Substitutions in a nanobody directed at MazF

The target was the mRNA interferase MazF from Pseudomonadota, the RNA-cleaving toxin of a bacterial toxin-antitoxin system.

Target sequence: MALLYQPRPGEVVMCDFQGYVAPEMIKRRPVVVLARNRRNRQLVTVVPLSTTAPNPLEAYHHQLAQSPLPNAQGIACWAKCDMVATVSLARLDRCKAGRGKYVAPMLPTPDLASIRAGVAIALGVP

Starting nanobody (VHH) sequence: QVQLVQSGGGLVQAGGSLRLSCAASVRVDDLDFIGWYRQAPGKQRELVADIAFYGGTNYADSGKGRFTISRDNAKNTVYLQMNRLKPEDTAVYYCHAEDYFGGRTEAWGQGTQVTVSS

Structure prediction before any mutation:
Amino acid sequence: MALLYQPRPGEVVMCDFQGYVAPEMIKRRPVVVLARNRRNRQLVTVVPLSTTAPNPLEAYHHQLAQSPLPNAQGIACWAKCDMVATVSLARLDRCKAGRGKYVAPMLPTPDLASIRAGVAIALGVP
Amino acid sequence: QVQLVQSGGGLVQAGGSLRLSCAASVRVDDLDFIGWYRQAPGKQRELVADIAFYGGTNYADSGKGRFTISRDNAKNTVYLQMNRLKPEDTAVYYCHAEDYFGGRTEAWGQGTQVTVSS
Repeated sequence: MALLYQPRPGEVVMCDFQGYVAPEMIKRRPVVVLARNRRNRQLVTVVPLSTTAPNPLEAYHHQLAQSPLPNAQGIACWAKCDMVATVSLARLDRCKAGRGKYVAPMLPTPDLASIRAGVAIALGVP
Repeated sequence: QVQLVQSGGGLVQAGGSLRLSCAASVRVDDLDFIGWYRQAPGKQRELVADIAFYGGTNYADSGKGRFTISRDNAKNTVYLQMNRLKPEDTAVYYCHAEDYFGGRTEAWGQGTQVTVSS
């Protein structure tokens, strides 16, 4: 289901990257919202999350303090800040926490700040 | 259409253990959720355990601490290890998968009988 609201910075939601071309993100993946689009309320800018540790580790990668995903204690979670994308709310849905249960967890402020810094690094912004 | 083929099950005495297996026709880490439901005679089908594509596990209270779900991505197989079985665990166990990327569909295995004698 497409989200019926524009998610806040720091919210974690699922994103369906259908129609993207490998090696872009091409599957449904968790993402963290970095910014709302002020001119178009149907758009947000996101960074995908992964359980796969980057190799090699780059300056724009960030390991979250803990995974925000439901029932994911002990599972490592990485923000792939070089894969920042602007997507439509039509691609987004809340994270499934159980049958019929959906949540949009909020990242702690330090993790969001680190991800924003990682995006700046990936874009070559001083 | 995802195909799920179950193995394992059978008759065991109370306190015993069984391992159920479910082989999928696709990568199990490409399925949003895969796991088991069970249905005892005269009861509704209920979740036992499942595992999300990212590895997060969820357990029903009835089996928590006794049952362990795991997966082998190389074999496209998910396992349910059931320890310290009780007569009330007697049911038909069904493998179940949800696949939102495959057209928002779900699939069920053929079912396997687990019988726990006292």

The site on MazF spanned strands and loops, including a basic stretch from Lys27 to Arg29 near Asp16, a loop from Leu69 to Ile75, and a segment from Asp93 to Tyr102. Numbering runs sequentially along each chain, not by an antibody scheme. Nothing was assayed: all structures and effects on binding were predicted by a model. Each mutant was built on, and compared with, the best design so far, called the parent sequence.

The first mutant carried p.Tyr100Lys in CDR3. The starting nanobody could not be reliably placed on MazF, so the tyrosine had no assignable contacts. With p.Tyr100Lys in place, predicted binding was far stronger, and this mutant became the parent sequence. The lysine lay against target Arg28 and hydrogen-bonded to target Tyr102. Its slender, flexible chain may have fitted where a ring could not.

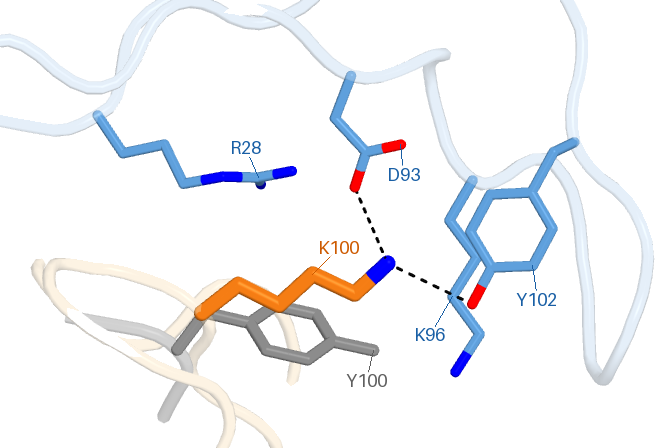
Substitution p.Tyr100Lys with target Arg28, Asp93, Lys96 and Tyr102, showing the old side chain in gray, the new in orange and the target in blue. Throughout, dashed lines are the polar contacts of just the one model drawn; the text follows the consensus of the predictions, so the two can differ.

The next mutant was p.Phe33Asp/p.Tyr54Gly/p.Gly56Tyr. In CDR1, Phe33 had rested on target Lys96. In CDR2, Tyr54 had covered target Leu69, Pro70 and Ala72 and hydrogen-bonded to the Pro70 backbone, while Gly56 had grazed target Asn71 and Ile75. In this binder, the combination was predicted to reduce binding sharply. No dependable complex emerged. Losing two aromatic contacts or crowding the target loop could each have been responsible.

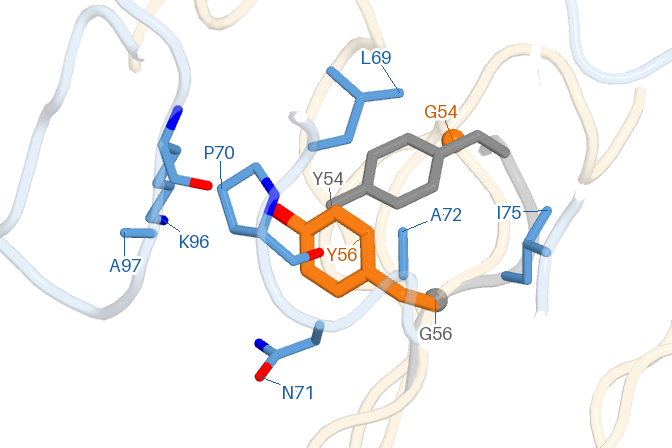
Substitutions p.Tyr54Gly/p.Gly56Tyr, overlaid on the parent's pose, with target Leu69 to Ala72, Ile75 and Lys96.

In p.Gly55Phe/p.Gly56His/p.Phe101Trp, both CDR2 glycines had skimmed target Ile75, Gly56 also reaching Asn71, and Phe101 in CDR3 had nestled against target Asp16, Gln18, Ile26, Lys27 and Arg28. Predicted affinity showed a steep decline from the parent sequence. The model could not settle on a pose. All three substitutions added bulk, so crowding was plausible.

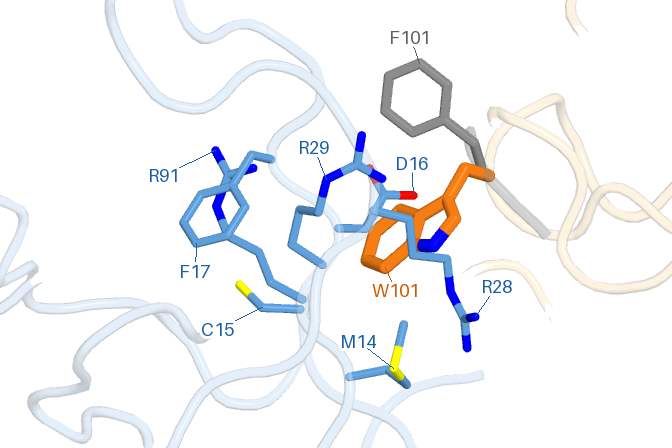
Substitution p.Phe101Trp, overlaid on the parent's pose, with target Met14, Asp16, Phe17, Arg28 and Arg29.

The mutant p.Gly56Thr/p.Gly103Tyr replaced the glycine beside target Asn71 and Ile75 and a CDR3 glycine with no lasting contact. With both in place, modelled binding was far weaker than for the parent sequence, and the binding position became uncertain. Glycine permits backbone turns that other residues resist, so either loop may have lost its shape.

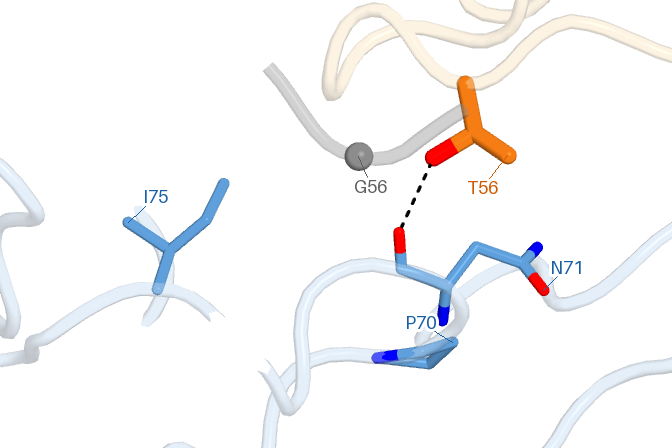
Substitution p.Gly56Thr with target Pro70, Asn71 and Ile75.

The single substitution p.Ala52Met lengthened a CDR2 residue that had made no persistent contact with MazF. In this binder, it was predicted to reduce binding greatly. No reliable pose remained to explain why, although the longer chain may have lacked room.

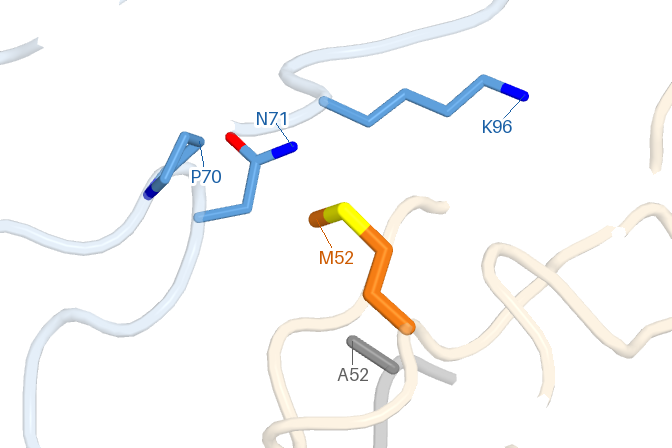
Substitution p.Ala52Met with target Pro70, Asn71 and Lys96.

Next came p.Phe53Leu/p.Gly56Leu/p.Phe101Val. Phe53 in CDR2 had sat on target Met14, Arg29 and Pro30, Gly56 beside Asn71 and Ile75, and Phe101 against the patch around Asp16 and Lys27. Computed affinity fell far below that of the parent sequence, with no convincing complex. Smaller side chains may have left gaps where the rings had been, or Leu56 may not have fitted.

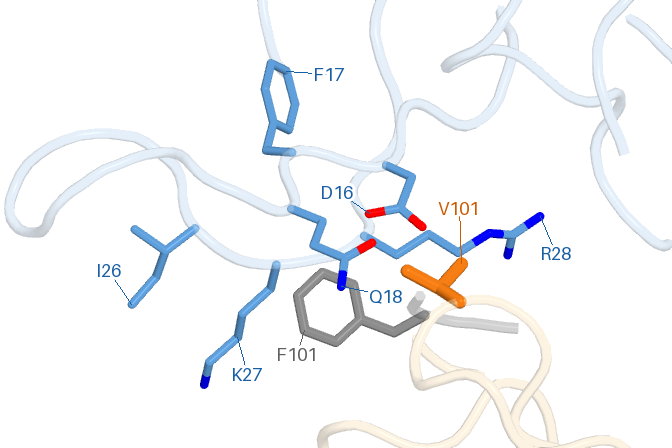
Substitution p.Phe101Val, overlaid on the parent's pose, with target Asp16, Gln18 and Ile26 to Arg28.

The mutant p.Tyr54Trp/p.Glu98Asp/p.Gly102Asn altered the tyrosine on the target's Pro70 loop, a CDR3 glutamate that had packed and formed a salt bridge with target Lys96, and a CDR3 glycine whose backbone had bonded to target Asp16. With these in place, predicted binding was weaker than for the parent sequence. Trp54 kept the hydrogen bond to Pro70 but traded target Ala72 for Met14. The shorter Asp98 kept the salt bridge without the packing, and Asn102 lost the Asp16 bond, only brushing target Arg28. These losses apparently outweighed gains elsewhere, including a salt bridge from binder Asp30 to Arg28.

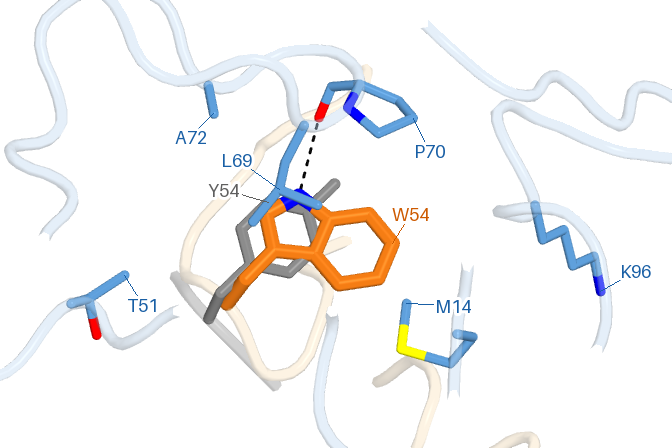
Substitution p.Tyr54Trp with target Met14, Leu69, Pro70 and Ala72.

In p.Asn58Met/p.Phe101Gln/p.Thr105Ser, Asn58 in CDR2 had lightly touched target Asn71, Phe101 had occupied the patch around Asp16 and Lys27, and Thr105 in CDR3 had lacked stable contacts. In this binder, the set was predicted to boost binding, and it was carried forward. Gln101 hydrogen-bonded to target Asp16 and the Arg28 backbone while leaning on Lys27. Met58 grazed target Asn71, Ala97 and Gly98, and Ser105 stayed clear. An amide plausibly suited this polar patch better than a ring, though no mutant isolated that change.

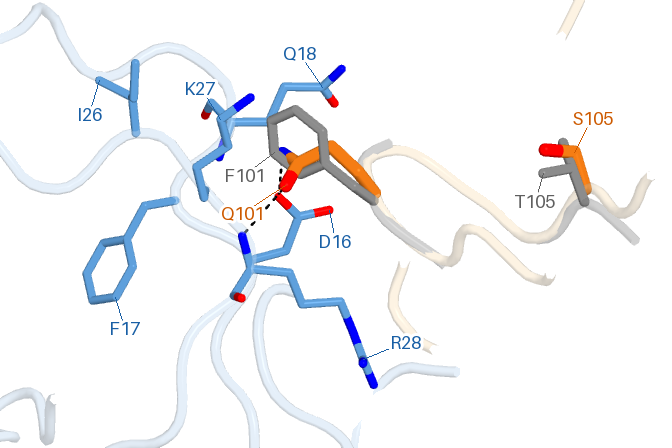
Substitutions p.Phe101Gln/p.Thr105Ser with target Asp16, Gln18 and Ile26 to Arg28.

On this parent, p.Phe33Asp was tried alone, replacing the ring that had rested on target Lys96. The predicted effect on affinity was a large decline, and the nanobody could no longer be placed with confidence. Offering the lysine an opposite charge apparently did not compensate here for the lost packing.

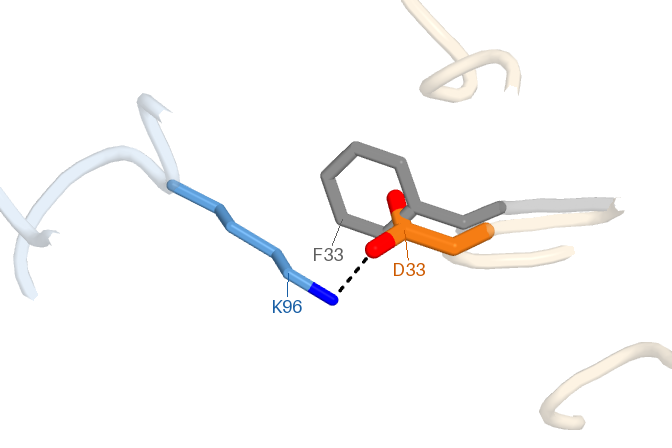
Substitution p.Phe33Asp with target Lys96.

The mutant p.Lys100Tyr/p.Gln101Phe restored two starting residues. Lys100 had bonded to target Tyr102 and lain along Arg28 despite their like charges, and Gln101 had contacted target Asp16, Lys27 and Arg28. With the reversions in place, modelled binding was far weaker than for the parent sequence, and no trustworthy pose remained. Since Phe101 had earlier been tolerated beside Lys100, losing the lysine was probably the greater cost.

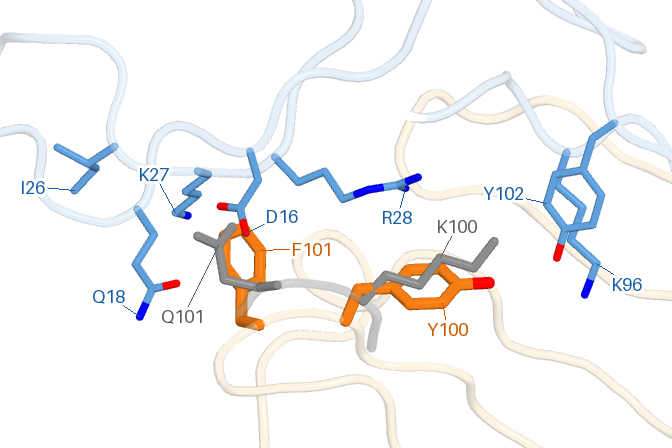
Substitutions p.Lys100Tyr/p.Gln101Phe with target Asp16, Lys27, Arg28 and Tyr102.

Then p.Ala52Met was tried on the current parent, where the alanine still had no lasting contact. In this binder, it was predicted to reduce binding. Met52 only skimmed target Pro70, Asn71 and Lys96 to Gly98. Binder Asp32 gained a salt bridge to Lys96, and binder Phe33 and Tyr37 met target Arg99, but Gln101 lost its Asp16 bond and Lys27 packing. The methionine may have shifted the nanobody at the expense of CDR3.

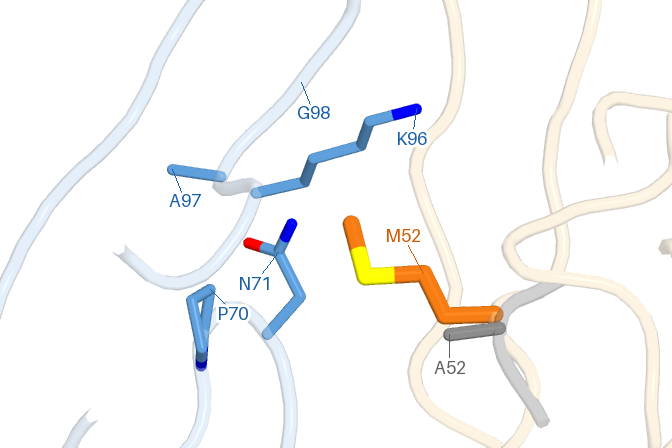
Substitution p.Ala52Met with target Pro70, Asn71 and Lys96 to Gly98.

The mutant p.Ile34Met/p.Asp99Asn/p.Arg104Lys changed one CDR1 and two CDR3 residues, none in steady contact with MazF. Computed affinity improved over the parent sequence, and all three were kept. The new residues also stayed off the target, although Gln101 gained packing against target Arg28. The contacts did little to explain the result, and an effect on loop shape was only a possibility.

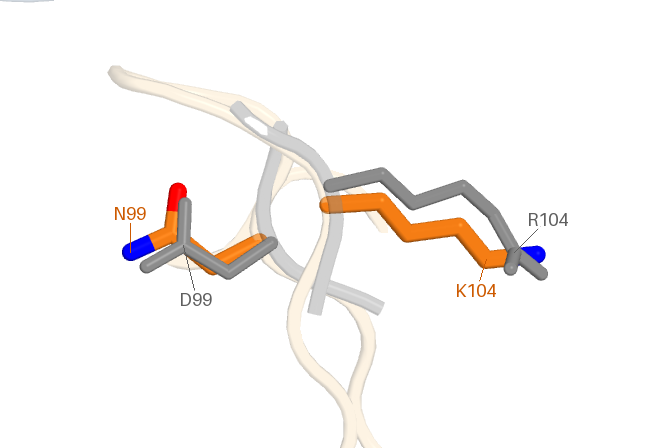
Substitutions p.Asp99Asn/p.Arg104Lys, with no target residue near enough to draw.

The single substitution p.Gly56Leu replaced the glycine that now brushed target Pro70, Asn71, Ala72 and Ile75. With it in place, predicted binding was far weaker than for the parent sequence, and the pose became unreliable. This isolated position 56, suggesting that it needed glycine's small size or backbone freedom, as the earlier mutants there had hinted.

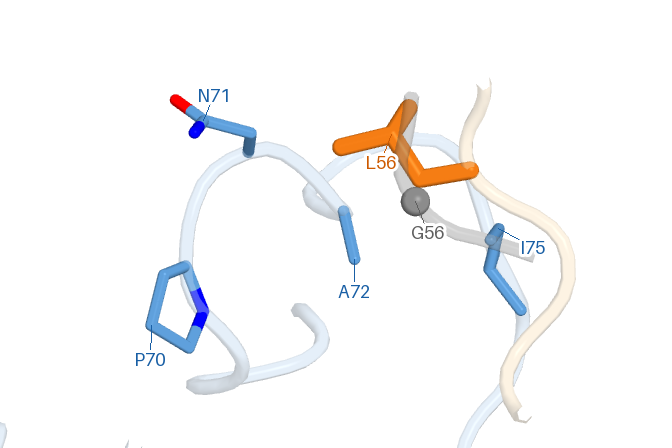
Substitution p.Gly56Leu with target Pro70, Asn71, Ala72 and Ile75.

In p.Asp32Glu/p.Tyr54Leu/p.Gly56His, Asp32 in CDR1 had formed a salt bridge with target Arg28, while Tyr54 and Gly56 had met the target's Pro70 loop. In this binder, the trio was predicted to reduce binding severely, leaving no credible complex. Replacing Gly56 might have been enough, so little could be concluded about the other two.

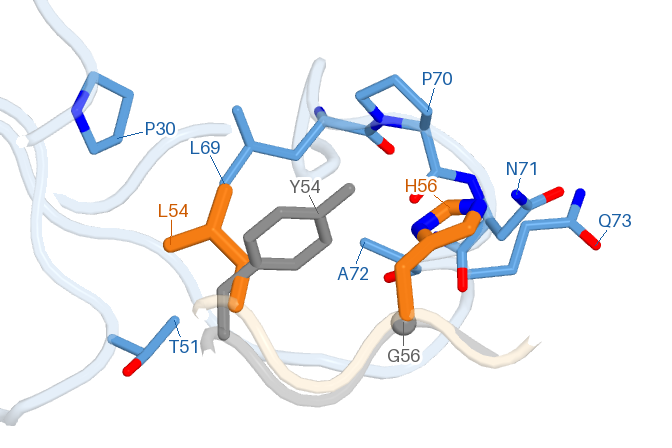
Substitutions p.Tyr54Leu/p.Gly56His, overlaid on the parent's pose, with target Pro30, Thr51 and Leu69 to Gln73.

The mutant p.Phe33Asp/p.Ala52Met changed the ring on target Lys96 together with the alanine that had no steady contact. Predicted affinity rose above that of the parent sequence, and the pair was retained. Asp33 formed a salt bridge with Lys96, and Met52 packed against the same lysine. Binder Asp29 also gained a backbone hydrogen bond to target Arg29, and Asp32 packed on Arg28. Each substitution alone had lowered predicted binding, so methionine may have replaced the ring's packing while aspartate made room and added charge. The parent had also changed since those tests, however, so this cooperation remained an inference.

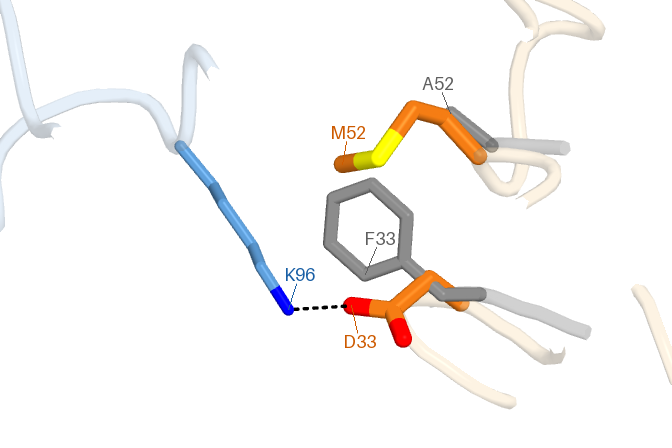
Substitutions p.Phe33Asp/p.Ala52Met with target Lys96.

That mutant was the best design overall, with a confidently modelled interface and far stronger predicted binding than the starting nanobody.

Final sequence: QVQLVQSGGGLVQAGGSLRLSCAASVRVDDLDDMGWYRQAPGKQRELVADIMFYGGTMYADSGKGRFTISRDNAKNTVYLQMNRLKPEDTAVYYCHAENKQGGKSEAWGQGTQVTVSS

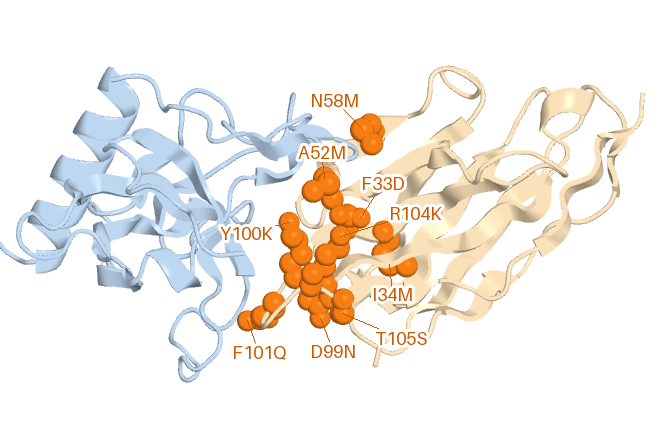
The final complex, with MazF in pale blue, the nanobody in pale orange and side chains that differ from the start as orange spheres.

The predictions favored acidic binder residues facing the target's basic ones: Asp30 at Lys27, Asp32 at Arg28, and Asp33 and Glu98 at Lys96, with Met52 packing alongside. In CDR3 they favored Lys100, which in the final model lay along target Arg28, formed a salt bridge with Asp93 and bonded to Tyr102. Beside it, a polar Gln101 and the backbone of Gly102 hydrogen-bonded to target Asp16. The aromatic binder residues Phe53 and Tyr54, never replaced singly, covered the target's Met14/Pro30 and Leu69/Pro70 patches, while binder Met58 and framework Tyr37 reached target Gly98 and Arg99, respectively.

The predictions argued against tyrosine at binder position 100, replacing Gly56, and introducing Asp33 or Met52 without the other. Overall, they favored complementary charge backed by packing, hydrogen bonds around target Asp16, and a compact CDR2 turn beside the target's Pro70 loop.